# Minibinder variants against 3-oxoacyl-ACP reductase

Target, bacterial 3-oxoacyl-ACP reductase: MIERRYGKIINISSQAGRYASELAGPYYAAAKAGQLGFTRQLALKLGPYGIYVNAITPGVIISGPRVEKMWLTSTEKDRQEMVSKIPLRRLGMAEEIANVVVFLASDESSYITGVTIDVNGGRFMS

Starting binder: SSPFIYITVSDEFAGDEDLQEAYSEFIELSMEMGENGIPLSKSIIVKFVNIILNVDDADEEERKELLVEFIDLINELKDALDKARSN

A model of the two together, with the target as the first chain:
Amino acid sequence: MIERRYGKIINISSQAGRYASELAGPYYAAAKAGQLGFTRQLALKLGPYGIYVNAITPGVIISGPRVEKMWLTSTEKDRQEMVSKIPLRRLGMAEEIANVVVFLASDESSYITGVTIDVNGGRFMS
Amino acid sequence: SSPFIYITVSDEFAGDEDLQEAYSEFIELSMEMGENGIPLSKSIIVKFVNIILNVDDADEEERKELLVEFIDLINELKDALDKARSN
């Protein structure tokens, strides 16, 4: 039954788990930060079994038509203020988060476990 | 190779039984795909990431739309498993 003993666990958290934001409630922020600690502890316990455990902390992402509409109905001033805080000067795309998930799920990440990867255009640096 | 892949979230679907059930089914199917050597395609991963990223701010009507998207995604996984079993 247990012939292929390896796997990839990828926790999707949020930059709310990394720093305080007025947009996130305390329980949401605690849950997201807890995912990062959980990632480290699971990686420690499951590594001997060939199971990798990593986390991703997305920044501000245009994730579909709803979020894109909200973005486009913001004033130009508000849009500029938001992207000015991002070194790459743009929002991310869901595909850019998925690219990191694919990498963490692949054999190319074979020595990476227990880490949190911030995918946020440089908005927050740890 | 096709490792077992488990993409998790914290409590994004808490308080919505339909979305939580869809999430549980997606996880079960993705684990079954890994056991059968069928990789999760990037297209499927993008669709799942879109659902996760939109759920926190979604109102009741938007959550119904997300559920339809989630069910469509689940059907894609079922189709992939069915094709693998037919071969």

All structures, and all judgments of whether binding rose, fell or held, were computed rather than measured.

## S10G/I45V

Predicted affinity following S10G/I45V turned out about unchanged. In the binder's first helix, G10 gave up the serine's contact with target Q35. In its third helix, V45 still lay against target A98 and V101 and added V102, so a smaller hydrophobic side chain apparently sufficed. The starting design remained the baseline.

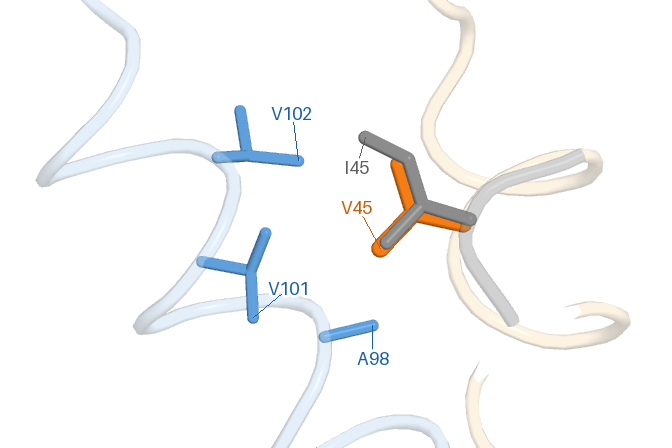
I45V near target A98, V101 and V102, with the old side chain gray, the new one orange and target residues blue. The close-ups each come from a single predicted structure, whose polar contacts are dashed; the description keeps to bonds found in a majority of the models.

## T8N/V9A/N54Q

The predicted outcome of T8N/V9A/N54Q was an improvement in target engagement. On the binder's strand, N8 kept the backbone pairing with target I10 and I12 and the hydrogen bond to target N11, while fitting more closely against N11. In the following loop, A9 settled onto target I12, which valine had only grazed. Q54 traded hydrogen bonds to target S63 and R66 for packing against S63 and G64. Closer packing may explain the gain, though no mutation was isolated. This variant became the baseline.

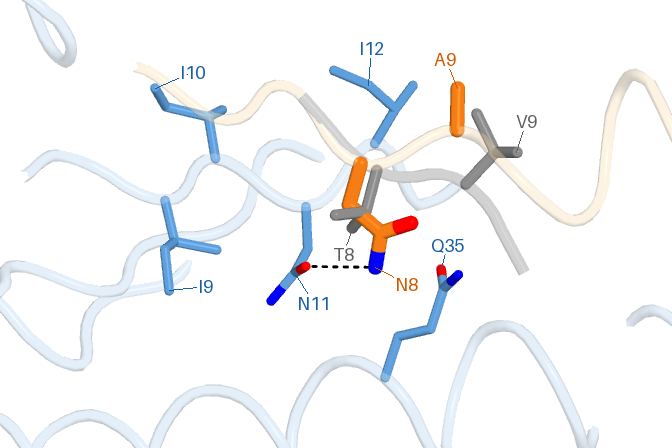
T8N and V9A beside target I10, N11, I12 and Q35.

## E12R/I52V/E62L

E12R/I52V/E62L was predicted to be roughly binding-neutral, and the baseline stayed. R12 replaced a salt bridge to target K32 with a nearby like charge, perhaps offset by new hydrogen bonds to the backbone of target I12 and S13. V52 still touched target I12. In the fourth helix, L62 rested against target R66 without the former salt bridge. Neither ion pair seemed indispensable.

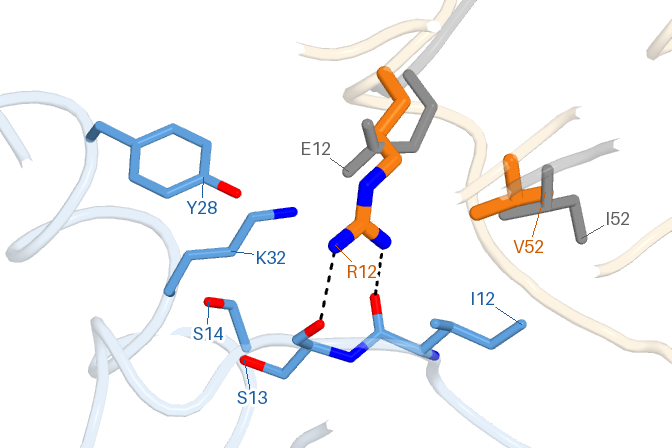
E12R and I52V with target I12, S13 and K32.

## E12M/I45V/V49T

Following E12M/I45V/V49T, the binder was predicted to bind more weakly. M12 exchanged the salt bridge to target K32 for contact with target I12, and V45 kept the isoleucine's partners. T49 brought a hydroxyl against target I97 and A98 and lost target V101. Since I45V had been tolerated earlier, polarity on this hydrophobic patch was a plausible cost, although E12M could have contributed. The variant was dropped.

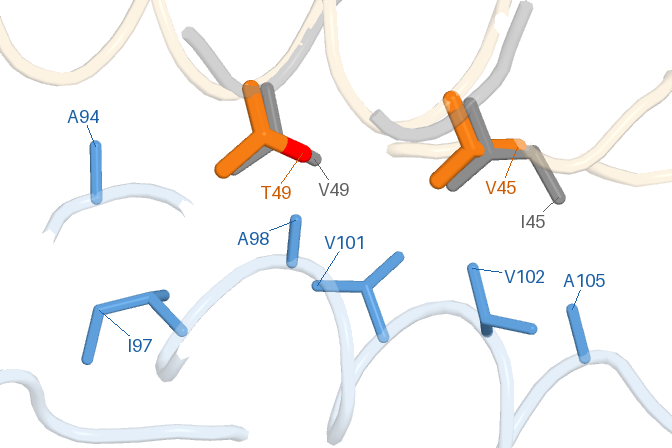
V49T and I45V facing target I97, A98, V101 and V102.

## F4R/E12Y/G34A

Under F4R/E12Y/G34A, modelled binding was essentially unaffected. On the strand, R4 kept its backbone pairing with target K8 but lost the phenylalanine's contacts with target Y6, G7 and I51. Y12 lay against target I12 and K32 and hydrogen-bonded to the target S13 backbone, possibly compensating. Binder position 34 made no lasting contact in either form. The baseline was retained.

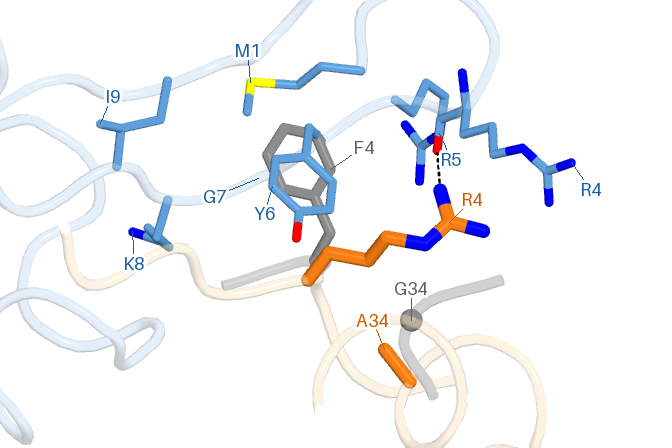
F4R and G34A, with target Y6, G7 and K8.

## N8S/Q54S

For the N8S/Q54S variant, the interface was predicted to bind worse. S8 preserved the asparagine's contacts, while S54 swapped packing on target S63 and G64 for hydrogen bonds with S63 and R66. Binder A9 also left target I12, and binder L53 left target A94. Shorter side chains may have loosened the fit, but the contacts gave no clear cause. Neither mutation was kept.

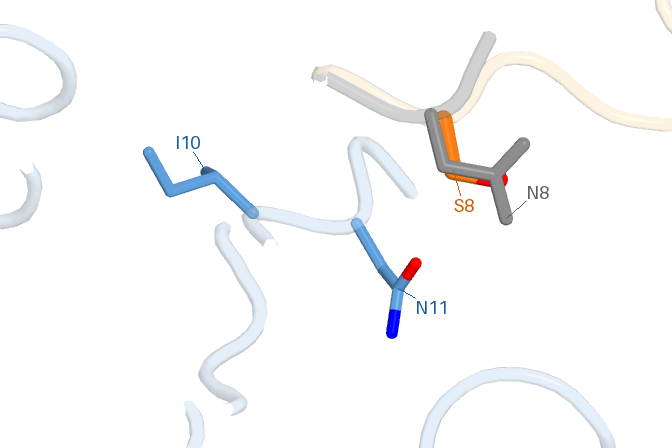
N8S beside target I10 and N11.

## I45D/E62Q

Computed affinity following I45D/E62Q turned out far lower. Isoleucine had covered target V101 and V102, whereas D45 hardly reached that surface. Q62 retained a hydrogen bond to target R66 in place of the salt bridge. Because an earlier variant had tolerated losing that bridge, a carboxylate facing hydrophobic residues was the likelier problem. The baseline stood.

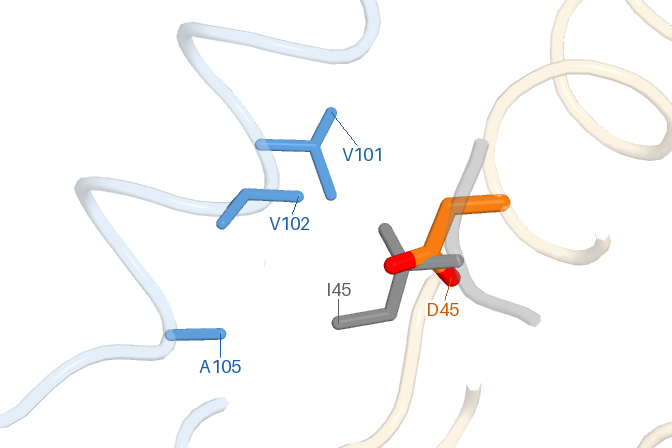
I45D opposite target V101, V102 and A105.

## N50F/L53I/Q54V

The modelled outcome of N50F/L53I/Q54V was no real change in engagement. All three sat in the third helix. F50 reached target G64 and A94, where asparagine had made little contact. I53 held target A94 and I97 and exchanged P58 for I61, while V54 touched only target S63. This region seemed to accept several nonpolar shapes, but the variant was not adopted.

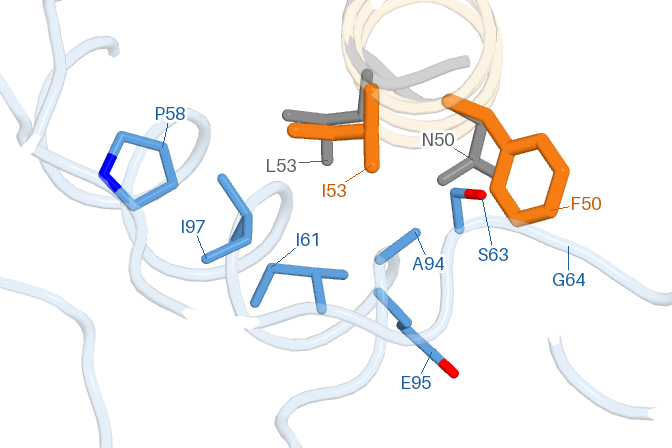
L53I and N50F among target P58, I61, S63, G64, A94 and I97.

## N8R/E12F

N8R/E12F was a predicted loss for binding and was discarded. R8 maintained the strand pairing and touched target I9 and N11, but lost the hydrogen bond to N11. F12 gave up the salt bridge to target K32 and merely brushed target Y28. Unlike arginine or tyrosine there, it supplied no replacement hydrogen bond. Either loss could have mattered.

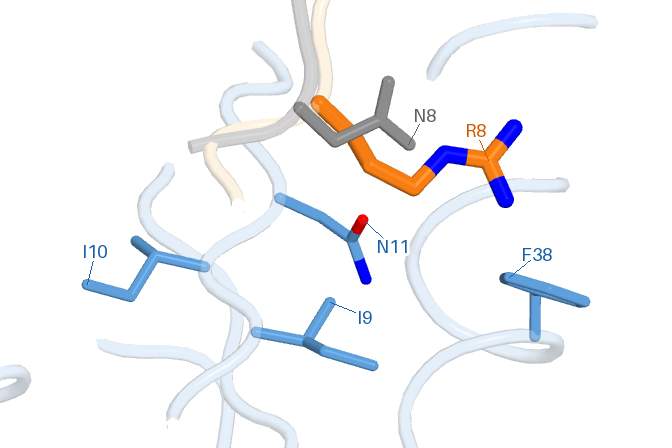
N8R alongside target I9, I10 and N11.

## S1G/F4E

Following S1G/F4E, the binder was expected to bind more weakly. Its first residue only skimmed target Y6, before and after. E4 kept the backbone pairing and touched target M1, but lost the ring's packing against target Y6, G7 and I51. That loss was the likelier cause, though the earlier F4R/E12Y/G34A variant had absorbed a similar one. The baseline was unchanged.

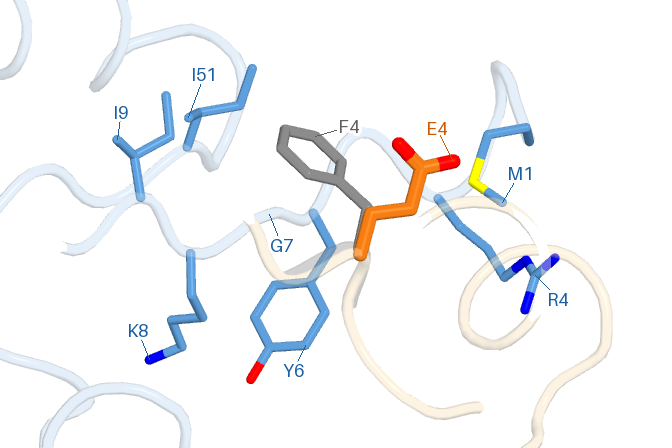
F4E with target M1, Y6, G7 and I51.

## E12Y/V46I/D57G

Under E12Y/V46I/D57G, predicted binding was about the same. Y12 again replaced the salt bridge with packing on target I12 and K32 and a hydrogen bond to the target S13 backbone. The larger I46 extended from target A98 to E95. G57 lost contact with target V67 and a backbone hydrogen bond to target R66, but binder D56 formed one instead. These exchanges apparently balanced, and the baseline stayed.

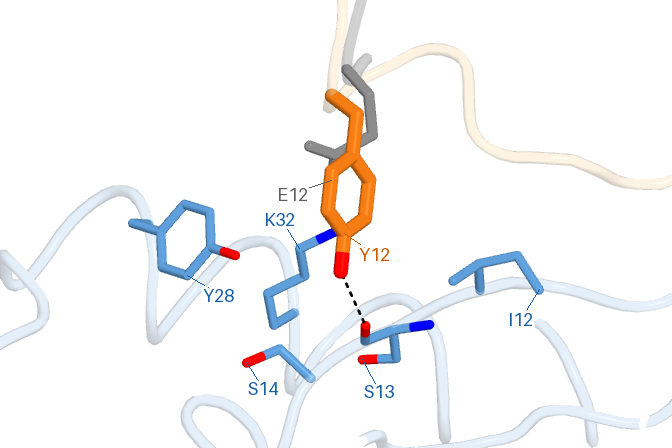
E12Y near target I12, S13 and K32.

## N8Q/S30A/V46I

For the N8Q/S30A/V46I variant, the modelled interface bound far worse. Q8, one methylene longer than asparagine, kept the strand pairing but lost the hydrogen bond to target N11, and binder A9 came off target I12. Position 30 stayed clear of the target, and I46 repeated its previously tolerated contacts. This pointed toward N8Q, though the contacts did not explain so large a drop. The variant was dropped.

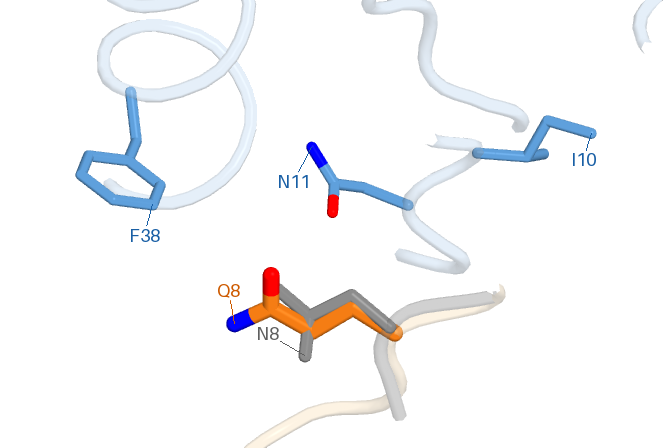
N8Q next to target I10, N11 and F38.

## F4R/N8Q/D57N

Predicted affinity following F4R/N8Q/D57N turned out lower, so the baseline stood. R4 lost the aromatic contacts, Q8 again missed the hydrogen bond to target N11, and N57 let go of target R66 and V67. Binder E12 also lost its salt bridge to target K32. A second decline with glutamine suggested that position 8 was sensitive to side-chain length.

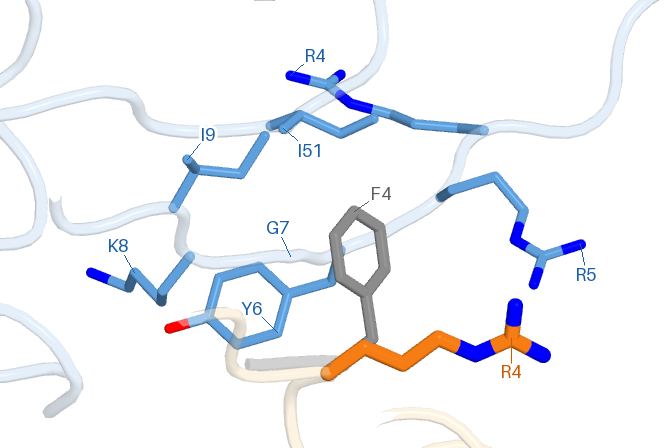
F4R with target Y6, G7, K8 and I51.

## I5E/M31Q/V49F

The computed outcome of I5E/M31Q/V49F was a large loss of engagement. E5 removed the strand's hydrophobic contact with target A105, and position 31 had no stable contact either way. F49 reached target I12 and I56 while keeping I97 and V101, but binder F4 and I45 lost some packing. The ring may have crowded the interface, or the new charge may have been costly. None was carried forward.

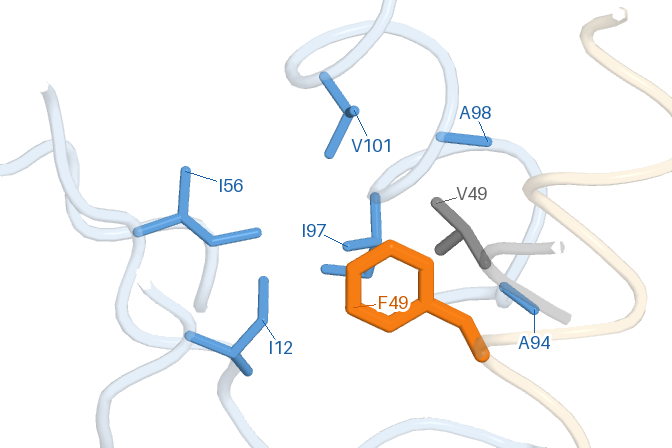
V49F among target I12, I56, I97 and V101.

## F4A/L53N/E62R

F4A/L53N/E62R was a modelled loss for binding. A4 retained only its backbone pairing with target K8. Polar N53 stayed on target S63 but abandoned the leucine's nonpolar partners, target P58, A94 and I97. R62 no longer engaged target R66, consistent with charge repulsion. Any of the three could have contributed, and the baseline was retained.

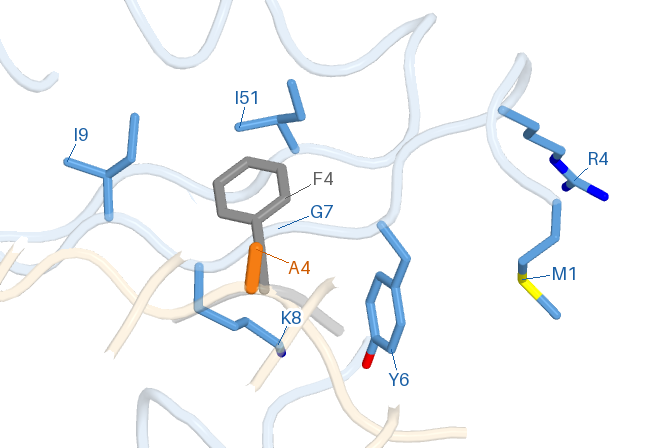
F4A near target Y6, G7, K8 and I51.

## E35D/N50K

Following E35D/N50K, the binder was predicted to bind more strongly. In the second helix, the shorter D35 moved its salt bridge from target R4 to R5. K50 lay against target E95, which asparagine had scarcely touched, bringing opposite charges together. Binder F4 also gained contact with target R5. Either mutation may have helped, and the pair entered the baseline.

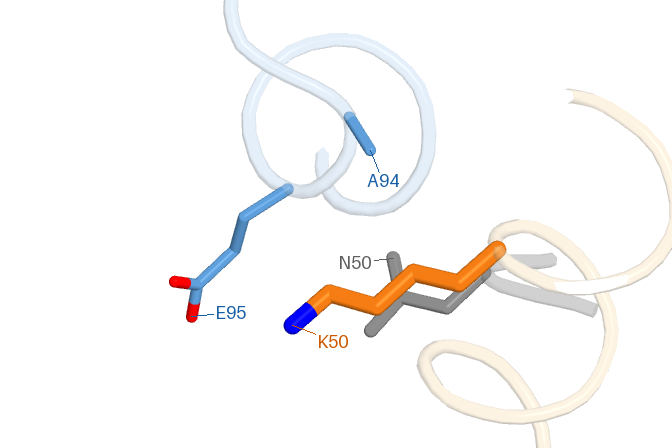
N50K beside target A94 and E95.

## F4W/D11T

Under F4W/D11T, computed binding was largely unaffected. W4 kept the backbone pairing and contacts with target G7, I9 and I51, though it lost packing on target R5 and Y6. In the first helix, T11 gave up a salt bridge to target K32. A larger ring and the loss of this charge both seemed tolerable, but neither was adopted.

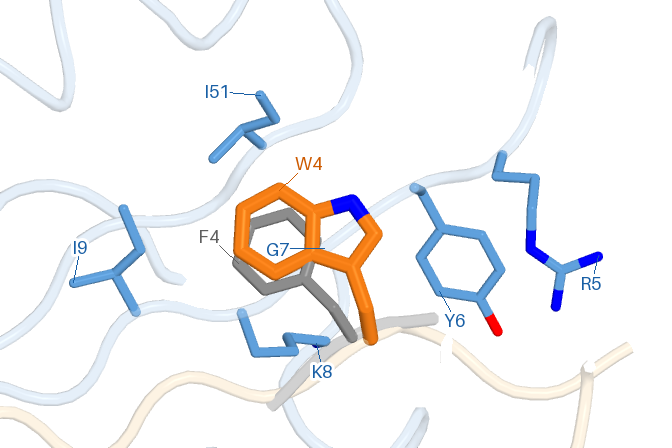
F4W against target G7, I9 and I51.

## I7T/E62N

For the I7T/E62N variant, the interface was predicted to bind far worse. The smaller, polar T7 touched target I9 instead of I12 and V101, and N62 reduced the salt bridge with target R66 to a hydrogen bond. The binder shifted, losing the backbone pairing between its F4 and target Y6. Isoleucine had probably anchored the strand, although both variants with an amide at position 62 fared poorly. The baseline stayed.

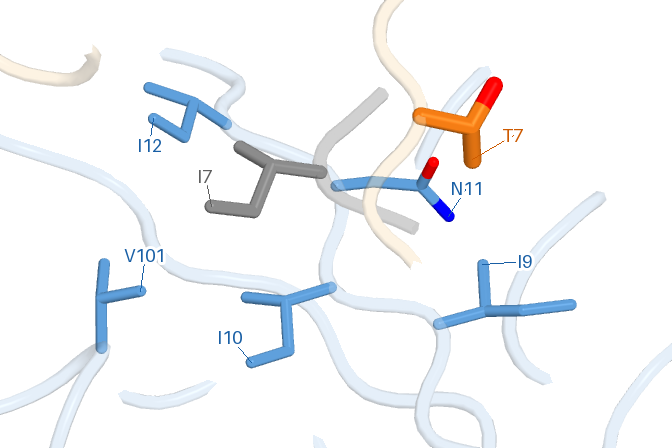
I7T with target I9, I12 and V101.

## F4Y/M31Y/K42D

Modelled affinity following F4Y/M31Y/K42D turned out higher. Y4 lay against target R5 and Y6 and paired with the backbone of target G7 and K8. Where methionine had touched target R5, Y31 packed against target R4 and Y6 and hydrogen-bonded to the R5 backbone. D42 kept the lysine's contact with target V102, and binder E28 gained a salt bridge to target R4. Wider coverage of this loop plausibly explained the gain, and all three mutations were kept.

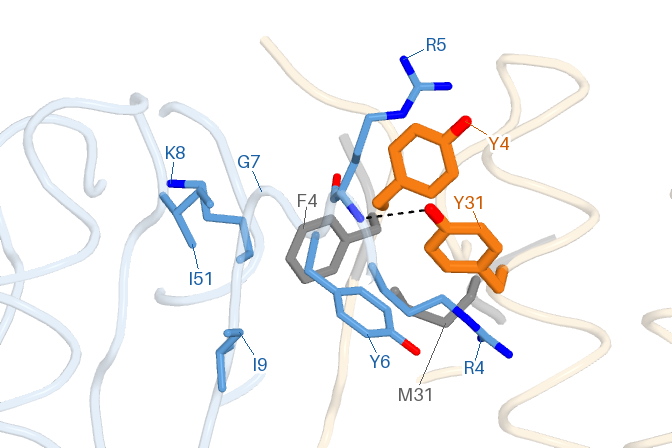
F4Y and M31Y by target R4, R5, Y6, G7 and K8.

## Final design

The best design combined T8N/V9A/N54Q, E35D/N50K and F4Y/M31Y/K42D. Its interface was confidently modelled, with predicted binding far better than at the start.

Final binder: SSPYIYINASDEFAGDEDLQEAYSEFIELSYEMGDNGIPLSDSIIVKFVKIILQVDDADEEERKELLVEFIDLINELKDALDKARSN

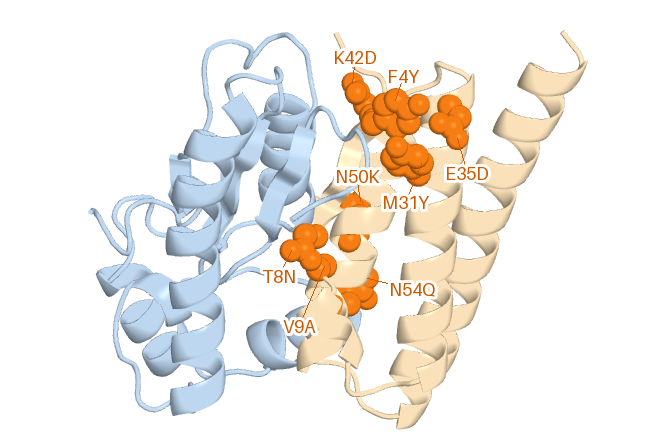
The whole final complex, with the target pale blue, the binder pale orange and side chains that differ from the start as orange spheres.

## What the target wants from a binder

The predictions favored a binder strand paired along target G7 to I12, with hydrophobic I5 and I7 against target A105, I12 and V101. Asparagine at binder position 8, hydrogen-bonded to target N11, and alanine at 9 completed this edge. On the third helix, they favored aliphatic residues at 45, 49 and 53, covering target A94, I97, A98, V101 and V102.

Around this core, the best models placed tyrosines at binder positions 4 and 31 against the target R4 to Y6 loop, glutamine at 54 against target S63 and G64, and lysine at 50 opposite target E95. Salt bridges from binder positions 11, 12 and 62 appeared replaceable in some combinations.

Although mutations were always tested together, the predictions argued against polar or charged residues at binder positions 5, 7, 45, 49 and 53, a bulky ring at 49, and serine, glutamine or arginine at 8.